The target is an HMA domain-containing protein from Treponema.

Target sequence: MEQKIYVAGMTGSEDEQKTAAAVSAVAGVKRCVVNFEKAQVFVDYDENTADIEKTIRDAISSCGFDVLG

Starting antibody Fv, numbered sequentially along each chain: VH: QVQLQQSGAELAKPGASVNLSCKASGYTFTDYAMHWVKQRPGQGLEWIGYIIPRSDFISYNQQFKDKATLTADKSSSTAYMQLSRLTYEDSSVYYCARFNFDNYKKKEYEDVWGTGTTVTVSS VL: DVLMTQIPLSLPVSLGDQASISCRSSQNLSDSGGFTYLEWYLQKPGQSPKLLIYKVSNRASGVPDRFSGSGSGTDFTLKISRVEAEDLGVYYCFQDFGEEDTFGSGTKLEIK

Structure prediction before any mutation:
């Protein structure tokens, strides 16, 4: 399952790496690409993992960034 | 119902500026990006950019970076686009749109578009 | 810049025909970690555009199953298995993956 998420507040590659690491650590996430310049996170995940979409968004929020949606 | 209400037609002279508005209703304005699209008469669609109203983050098409200025007013749920230093090439219909967006609470595989604002630049 | 080229520019059909519209990108759209956000829009005469297909092959809400999308890399196709009158208008591909978002040049579907 592929999802595009808008994420506000990232200002450089350090924020990008932090966000990518947090999302990639979520069980069921297959791959993640973060682009701070477009305020976007792309994620591919196993949709059969319980609450995975919420867990991904919570992981981004724990980095200190605003997740839209 | 989700709606984007665009401001009325603009008639302007070359070198002037115009301000276009797009009022959102029926959804949480700050949860979505707002896109702007240009369509010249009888021609295709050109993507101008988007704004994220929650943070005022903006992504521009490079061709429009010096032409368009995007802003948002969260209190009125209204997105704005100013077009500056108008030329005849700026005569077009301008759309605002909320593009398709995945949301864990509600899967929304629908877009919403305004009906467009016609800008006419003439001497 | 990612340039999106559509072929044909105009596609005259009879009702009930199969139609096929091609979209080619100047860059491989799957290079950014393998994500491909390629969409198709229909603009009917006198209307705003409306989403048909997202993520290459997924139909938007309310879109009939006679519409199908396919492709990868630089080459993408929209097919209509049996054209109906309500399908007439201009079709645009759209990419949301490069540094900037880009619409294709457009394909007008019209009656012979």
């Amino acid at each position: 399952m592929e999802q595009k998420i808008y994420v506000a507040g990232m200002t450089g590659s350090e924020d990008e790496q932090k966000t990518a690491a947090a999302v990639s650590a979520v069980a069921g996430v297959k791959r993640c690409v973060v682009n701070f310049e477009k305020a976007q996170v792309f994620v591919d995940y196993d949709e059969n993992t319980a609450d995975i979409e919420k867990t991904i968004r919570d992981a981004i929020s724990s980095c200190g960034f605003d997740v839209l949606g | 119902q989700v709606q984007l209400q665009q401001s009325g037609a603009e008639l302007a002279k070359p070198g002037a500026s115009v301000n276009l508005s797009c009022k959102a209703s029926g959804y949480t304005f700050t949860d979505y990006a707002m896109h702007w699209v240009k369509q010249r008469p009888g021609q295709g669609l050109e993507w101008i950019g988007y704004i994220i109203p929650r943070s005022d983050f903006i992504s521009y098409n490079q061709q429009f970076k010096d032409k368009a200025t995007l802003t948002a007013d969260k209190s009125s749920s209204t997105a704005y686009m100013q077009l500056s230093r108008l030329t005849y090439e700026d005569s077009s219909v301008y759309y605002c749109a909320r593009f398709n967006f995945d949301n864990y609470k509600k899967k929304e595989y629908e877009d919403v578009w305004g009906t467009g604002t016609t800008v006419t630049v003439s001497s | 810049d990612v340039l999106m080229t559509q072929i044909p520019l105009s596609l005259p059909v009879s009702l009930g025909d199969q139609a096929s519209i091609s979209c080619r990108s100047s860059q491989n759209l799957s290079d950014s970690g393998g994500f491909t956000y390629l969409e198709w829009y229909l603009q009917k005469p006198g209307q705003s555009p409306k989403l048909l297909i997202y993520k290459v092959s997924n139909r938007a809400s309310g879109v009939p199953d006679r519409f199908s999308g396919s492709g990868s890399g630089t080459d993408f196709t929209l097919k209509i298995s049996r054209v109906e009158a309500e399908d007439l208008g201009v079709y645009y591909c759209f990419q949301d993956f490069g540094e900037e978002d880009t619409f294709g040049s457009g394909t007008k579907l019209e009656i012979k």

All structures and binding effects here are predictions from computer-modelled interfaces, not measurements.

Q: What happens in the first trial, with heavy-chain Y104R and light-chain F35M?

A: Predicted affinity decreases, and the starting design remains the current lead. Heavy-chain Y104 lies against target E53 and R57, while light-chain F35 nestles among target E2, R31, V33, F42, V43 and D44. Losing these rings may cost packing, but the variant cannot be placed reliably, so its contacts are unknown.

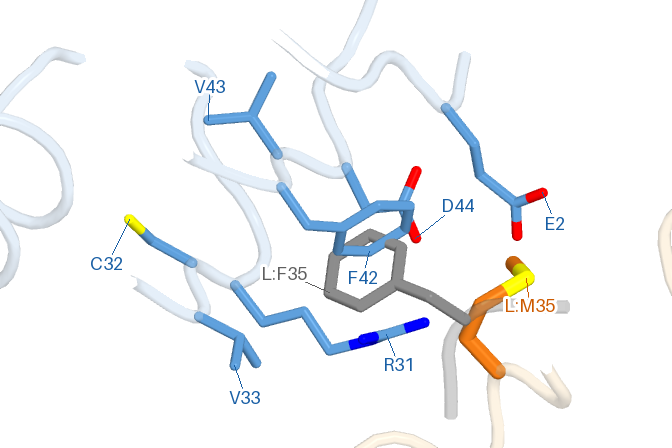
Light-chain F35M near target E2, R31 and F42, with the old side chain gray, the new orange and target residues blue. The close-ups each come from a single predicted structure, whose polar contacts are dashed; the description keeps to bonds found in a majority of the models.

Q: How do heavy-chain N103Q and light-chain F35N and T36Y fare together?

A: They bring a large predicted loss. Originally, heavy-chain N103 hydrogen-bonds to the target G69 backbone, and light-chain T36 grazes target E2. No dependable pose emerges, although replacing the well-packed light-chain F35 with a small polar residue is a plausible cause.

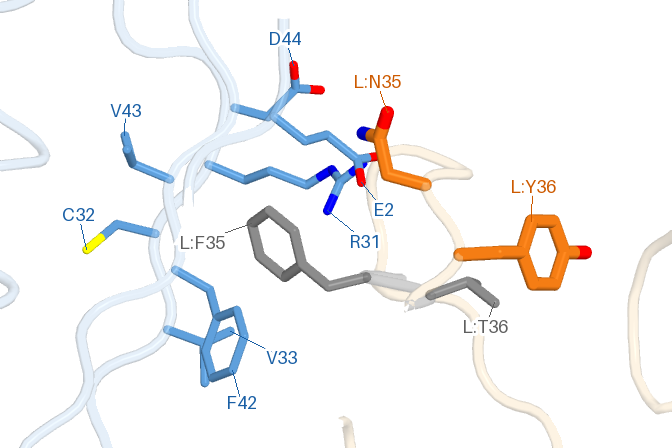
Light-chain F35N and T36Y, overlaid on the earlier pose, near target E2, R31 and F42.

Q: What follows from heavy-chain I52L and N103S?

A: The pair is predicted to be advantageous and enters the current lead. Leucine keeps isoleucine's hydrophobic contacts with target Y6 and L68. Serine gives up the hydrogen bond to target G69, while heavy-chain K107 gains contact with target M1. These contacts do not clearly explain the gain.

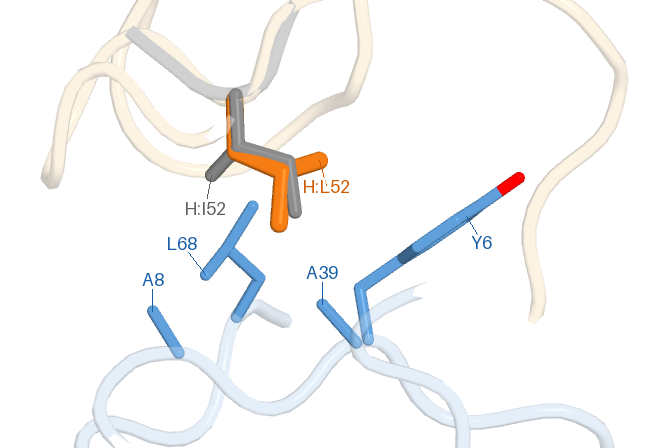
Heavy-chain I52L beside target Y6 and L68.

Q: What about heavy-chain D102E with light-chain E99D?

A: Both are predicted to be tolerated, leaving the current lead unchanged. Each keeps its charge. Heavy-chain residue 102 loses its backbone hydrogen bonds to target Q3 and R57, and light-chain residue 99 only brushes target K38 either way. Light-chain D96 also loses its salt bridge to that lysine, without evident cost.

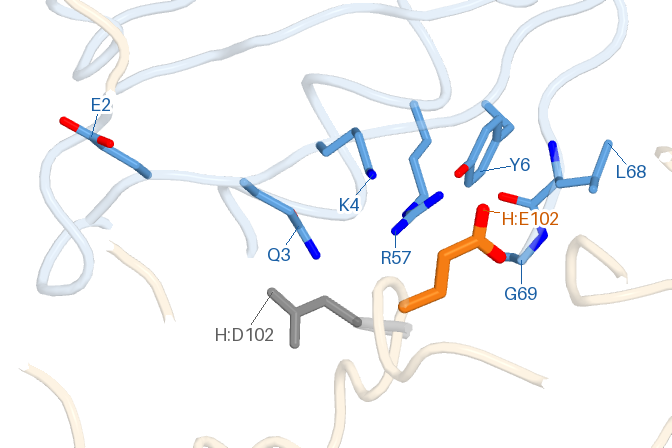
Heavy-chain D102E near target Q3, Y6 and R57.

Q: How do light-chain G34S, F35N and Y37N affect binding?

A: Predicted affinity decreases sharply. Light-chain residue 34 stays marginal, but N35 holds none of phenylalanine's contacts. Light-chain Y37 hydrogen-bonds to the target Q3 and K4 backbone and rests against target K4 and F42, whereas asparagine scarcely reaches K4. Both asparagines are probably too small to replace the rings.

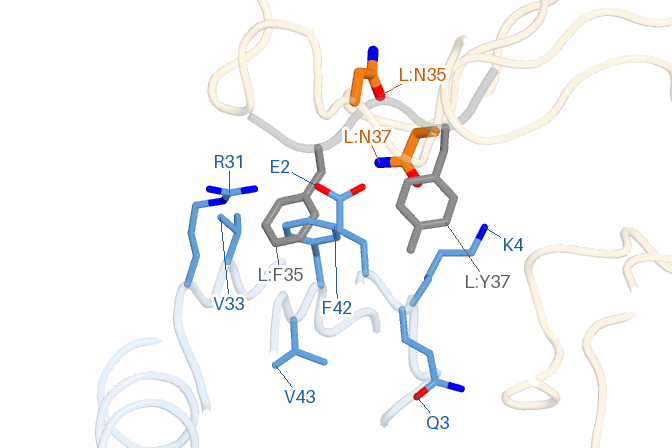
Light-chain F35N and Y37N facing target Q3, K4 and F42.

Q: What does heavy-chain D102E do alone?

A: Predicted affinity is essentially unchanged, and the current lead stands. Glutamate still lies against target Q3 but lacks the backbone hydrogen bonds to target Q3 and R57, suggesting that these are dispensable.

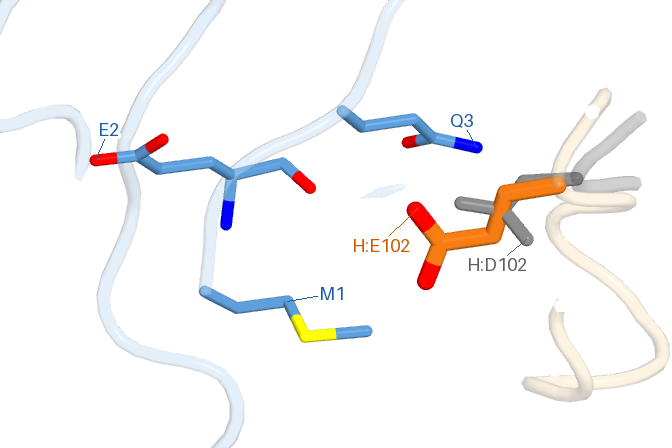
Heavy-chain D102E beside target M1, E2 and Q3.

Q: What comes of light-chain F35L and F97T?

A: They are predicted to be severely damaging. Leucine retains only target E2 and F42 from phenylalanine's broad patch. Threonine loses a faint contact with target K38, and the salt bridge from heavy-chain K107 to target E53 disappears. Hydrophobicity alone may not suffice at light-chain position 35, though neither change is isolated.

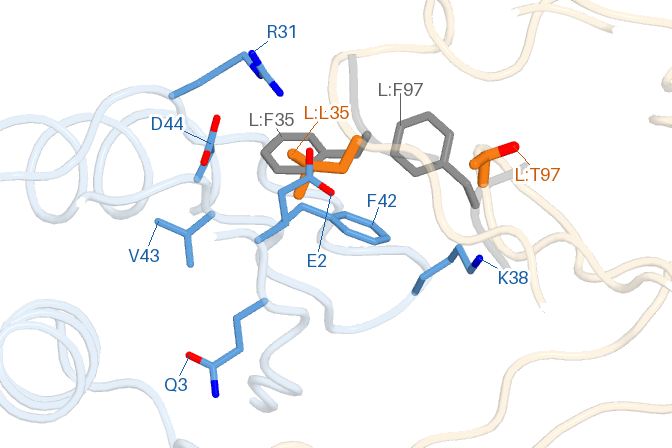
Light-chain F35L and F97T near target E2, K38 and F42.

Q: How does a trial of heavy-chain S55G and light-chain D101N turn out?

A: It gives a predicted loss. Heavy-chain residue 55 remains peripheral, while light-chain D101N reduces a salt bridge with target K38 to a hydrogen bond. The missing charge may matter, but heavy-chain F101 also loses target Y6, and heavy-chain K107 loses target M1 and E53.

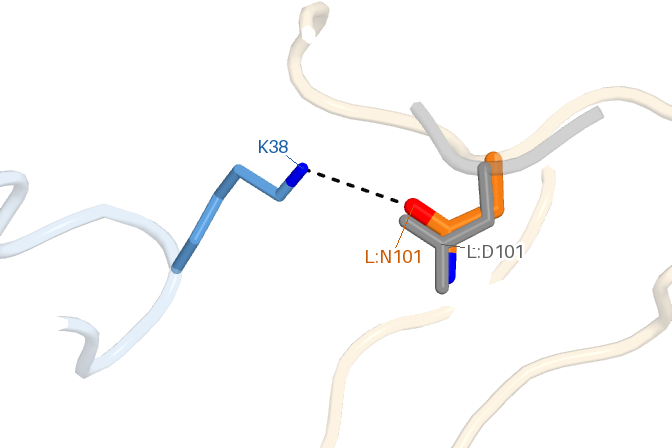
Light-chain D101N beside target K38.

Q: What if heavy-chain Y50D accompanies light-chain G34Y and D96I?

A: The combination is expected to reduce affinity greatly. In the current lead, heavy-chain Y50 meets target Y6 and hydrogen-bonds to the target K38 backbone. Light-chain D96 forms salt bridges with target K4 and K38, and light-chain G34 skims target E2 and R31. Without a reliable pose, the cause stays uncertain.

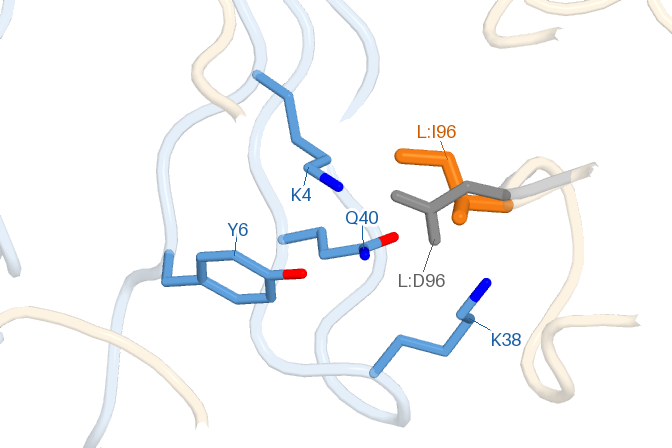
Light-chain D96I, overlaid on the earlier pose, near target K4 and K38.

Q: What is the effect of heavy-chain A33P, S55D and D102E?

A: Predicted affinity increases, and all three join the current lead. Proline keeps alanine's contact with target Y6. Aspartate settles against target A8, which serine only grazes, and hydrogen-bonds to the target G9 backbone. Glutamate retains a backbone bond to target Q3. Since heavy-chain D102E alone is neutral, the other changes probably contribute, perhaps through loop stiffening or the added bond.

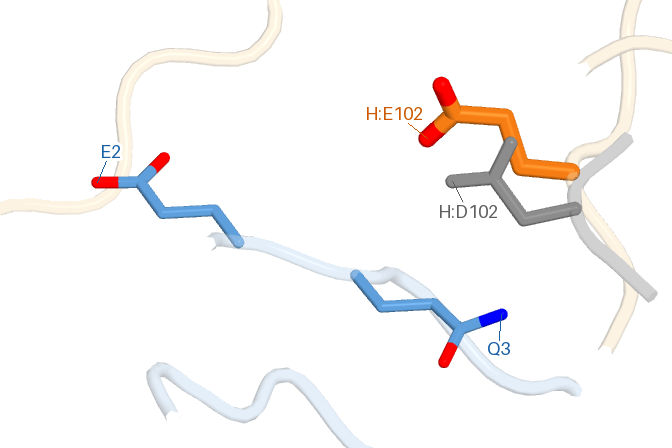
Heavy-chain D102E next to target E2 and Q3.

Q: How does heavy-chain Y50D fare by itself?

A: The predicted loss is large. Aspartate makes no lasting contact, forfeiting tyrosine's packing with target Y6 and its bond to the target K38 backbone. Contacts with target Q3, K54 and G69 also lapse elsewhere. A short, charged side chain apparently cannot fill this space.

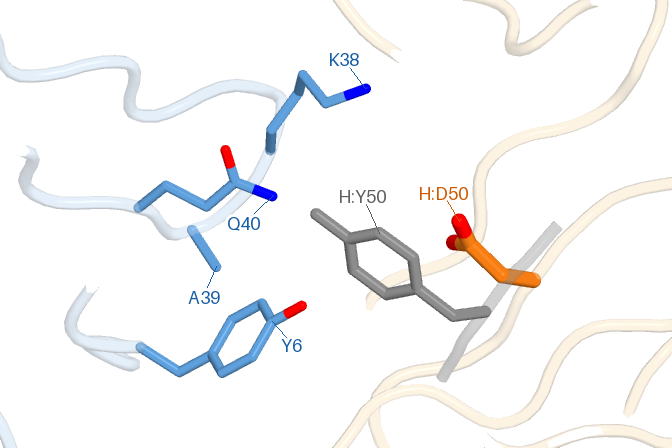
Heavy-chain Y50D near target Y6, K38 and Q40.

Q: What results from heavy-chain D31T with light-chain Y37D and F97Y?

A: Predicted affinity decreases steeply. Light-chain D37 gains a salt bridge with target K4 but loses tyrosine's hydrogen bonds to the backbone of target E2, Q3 and K4. Heavy-chain T31 loses a backbone bond to target G69, while light-chain Y97 still contacts target F42. The new charge pair seemingly cannot offset these losses.

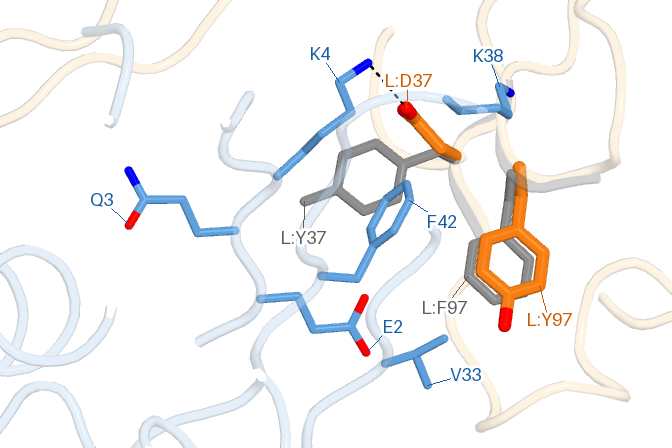
Light-chain Y37D and F97Y near target Q3, K4 and F42.

Q: What does light-chain D96Y do?

A: It is predicted to be highly damaging. Tyrosine gains contact with target F42 and a backbone bond to target K38, but abandons the salt bridge with target K4. Heavy-chain Y50 also shifts its packing from target Y6 to K38, suggesting that the bulky ring disturbs its surroundings.

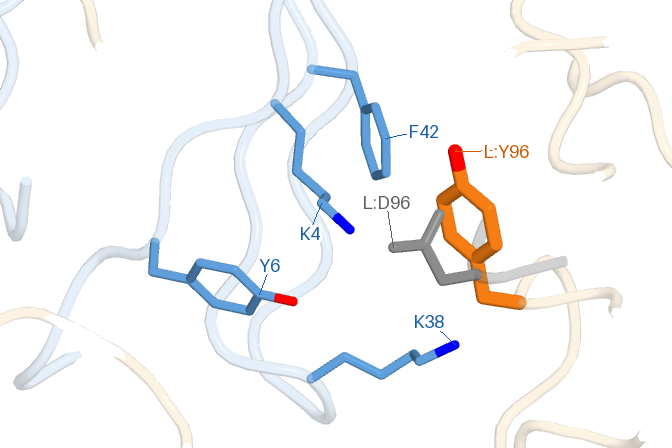
Light-chain D96Y among target K4, K38 and F42.

Q: What does light-chain D96T do?

A: It is expected to enhance affinity and enters the current lead. A hydrogen bond replaces the salt bridge with target K4. Among other shifts, light-chain S32 and T36 gain backbone bonds to target R31 and E2, respectively, while heavy-chain D31 loses its bond to target G69. A small polar partner apparently suits this lysine even without a charge.

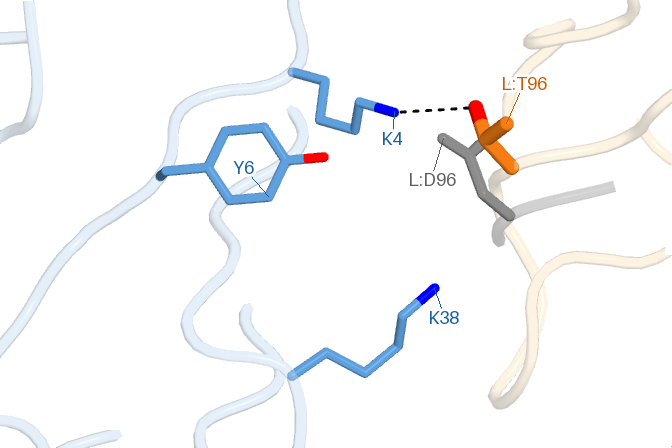
Light-chain D96T among target K4, Y6 and K38.

Q: How does light-chain S32Y compare?

A: It brings a predicted loss. Tyrosine reaches target V33 but gives up serine's backbone bond to target R31. Light-chain G33 takes over from G34 in bonding to that arginine, and light-chain T36 loses its bonds to target E2. The larger residue may unsettle the loop.

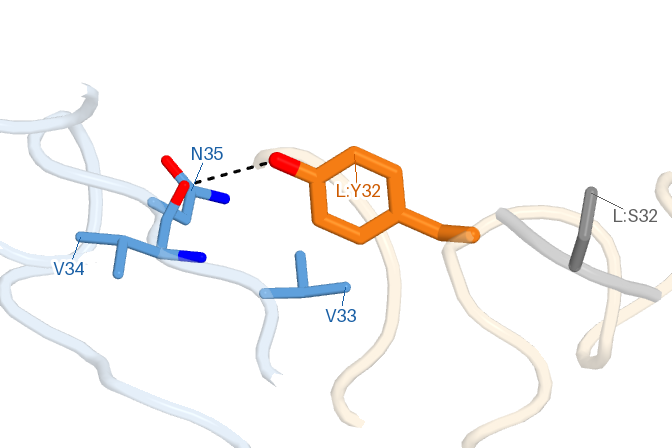
Light-chain S32Y near target V33 and N35, with the old binder overlaid on the new pose.

Q: What happens with light-chain T36A?

A: The change is predicted to be tolerated but is not carried forward. Alanine keeps the backbone hydrogen bond to target E2 and loses the side-chain one, while light-chain S32 releases target R31. Threonine's hydroxyl appears to add little.

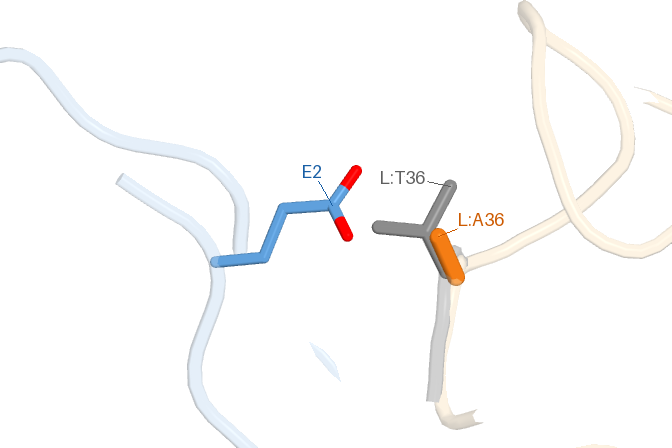
Light-chain T36A beside target E2.

Q: How do heavy-chain Y50F and S103F fare with light-chain S32T?

A: Together they are expected to reduce affinity. Heavy-chain F50 touches target Y6 and K38 but, lacking a hydroxyl, loses the hydrogen bonds to target K38 and Q40. Heavy-chain residue 103 moves from target G69 to I5 and V67, and light-chain T32 loses target R31. Lost hydrogen bonds may outweigh the new packing, though no single change can be blamed.

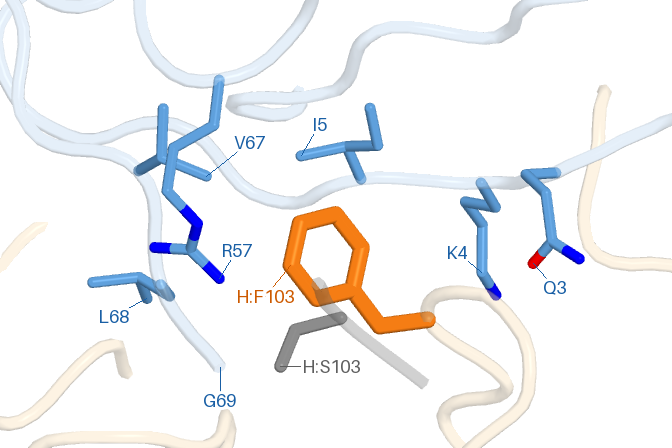
Heavy-chain S103F near target I5, V67 and G69.

Q: What is the outcome of heavy-chain F101I?

A: Predicted affinity holds steady, so the current lead stays. Isoleucine keeps contact with target Y6 and L68 but loses target G69, whose backbone now bonds to heavy-chain S103. An aliphatic side chain seems sufficient here.

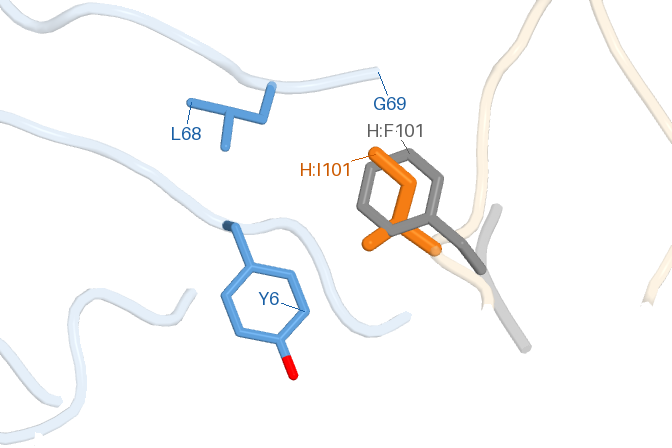
Heavy-chain F101I beside target Y6, L68 and G69.

The best design carries heavy-chain A33P, I52L, S55D, D102E and N103S with light-chain D96T. It shows a large predicted gain over the start, and its interface is modelled with confidence.

Final sequence: VH: QVQLQQSGAELAKPGASVNLSCKASGYTFTDYPMHWVKQRPGQGLEWIGYILPRDDFISYNQQFKDKATLTADKSSSTAYMQLSRLTYEDSSVYYCARFNFESYKKKEYEDVWGTGTTVTVSS VL: DVLMTQIPLSLPVSLGDQASISCRSSQNLSDSGGFTYLEWYLQKPGQSPKLLIYKVSNRASGVPDRFSGSGSGTDFTLKISRVEAEDLGVYYCFQTFGEEDTFGSGTKLEIK

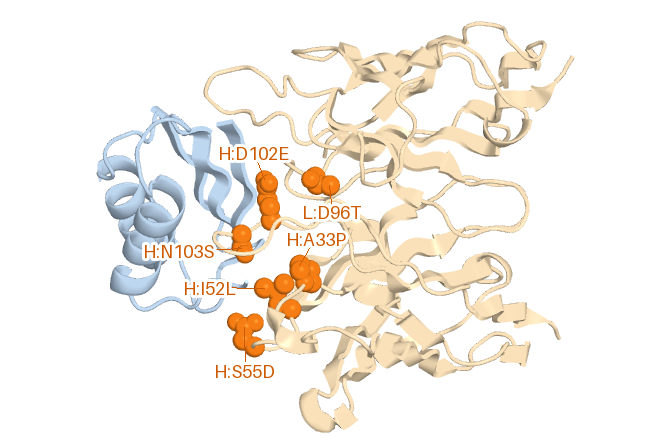
The final complex, with the target pale blue, the binder pale orange and changed side chains as orange spheres.

Against this target, the predictions favor aromatic anchors. Heavy-chain Y50 has the clearest support, pairing ring contact at target Y6 with hydrogen bonds to target K38 and Q40. Light-chain F35 covers the patch around target V33 and F42, and light-chain Y37 bonds along the target backbone from E2 to K4, although the evidence for both comes from combined changes.

Around these anchors, the predictions favor a small polar residue at light-chain 96 for target K4, probably an acid at light-chain 101 for target K38, and hydrophobic residues at heavy-chain 52 and 101 for target L68. Heavy-chain P33 and D55 appear to suit target Y6 and A8, while heavy-chain Y104 and K107 engage the target helix around E53. Heavy-chain 102 accepts either acid, and light-chain 36 tolerates alanine. The changes to avoid are those that replace the anchors with smaller or charged residues, or put a bulky ring at light-chain 32 or 96.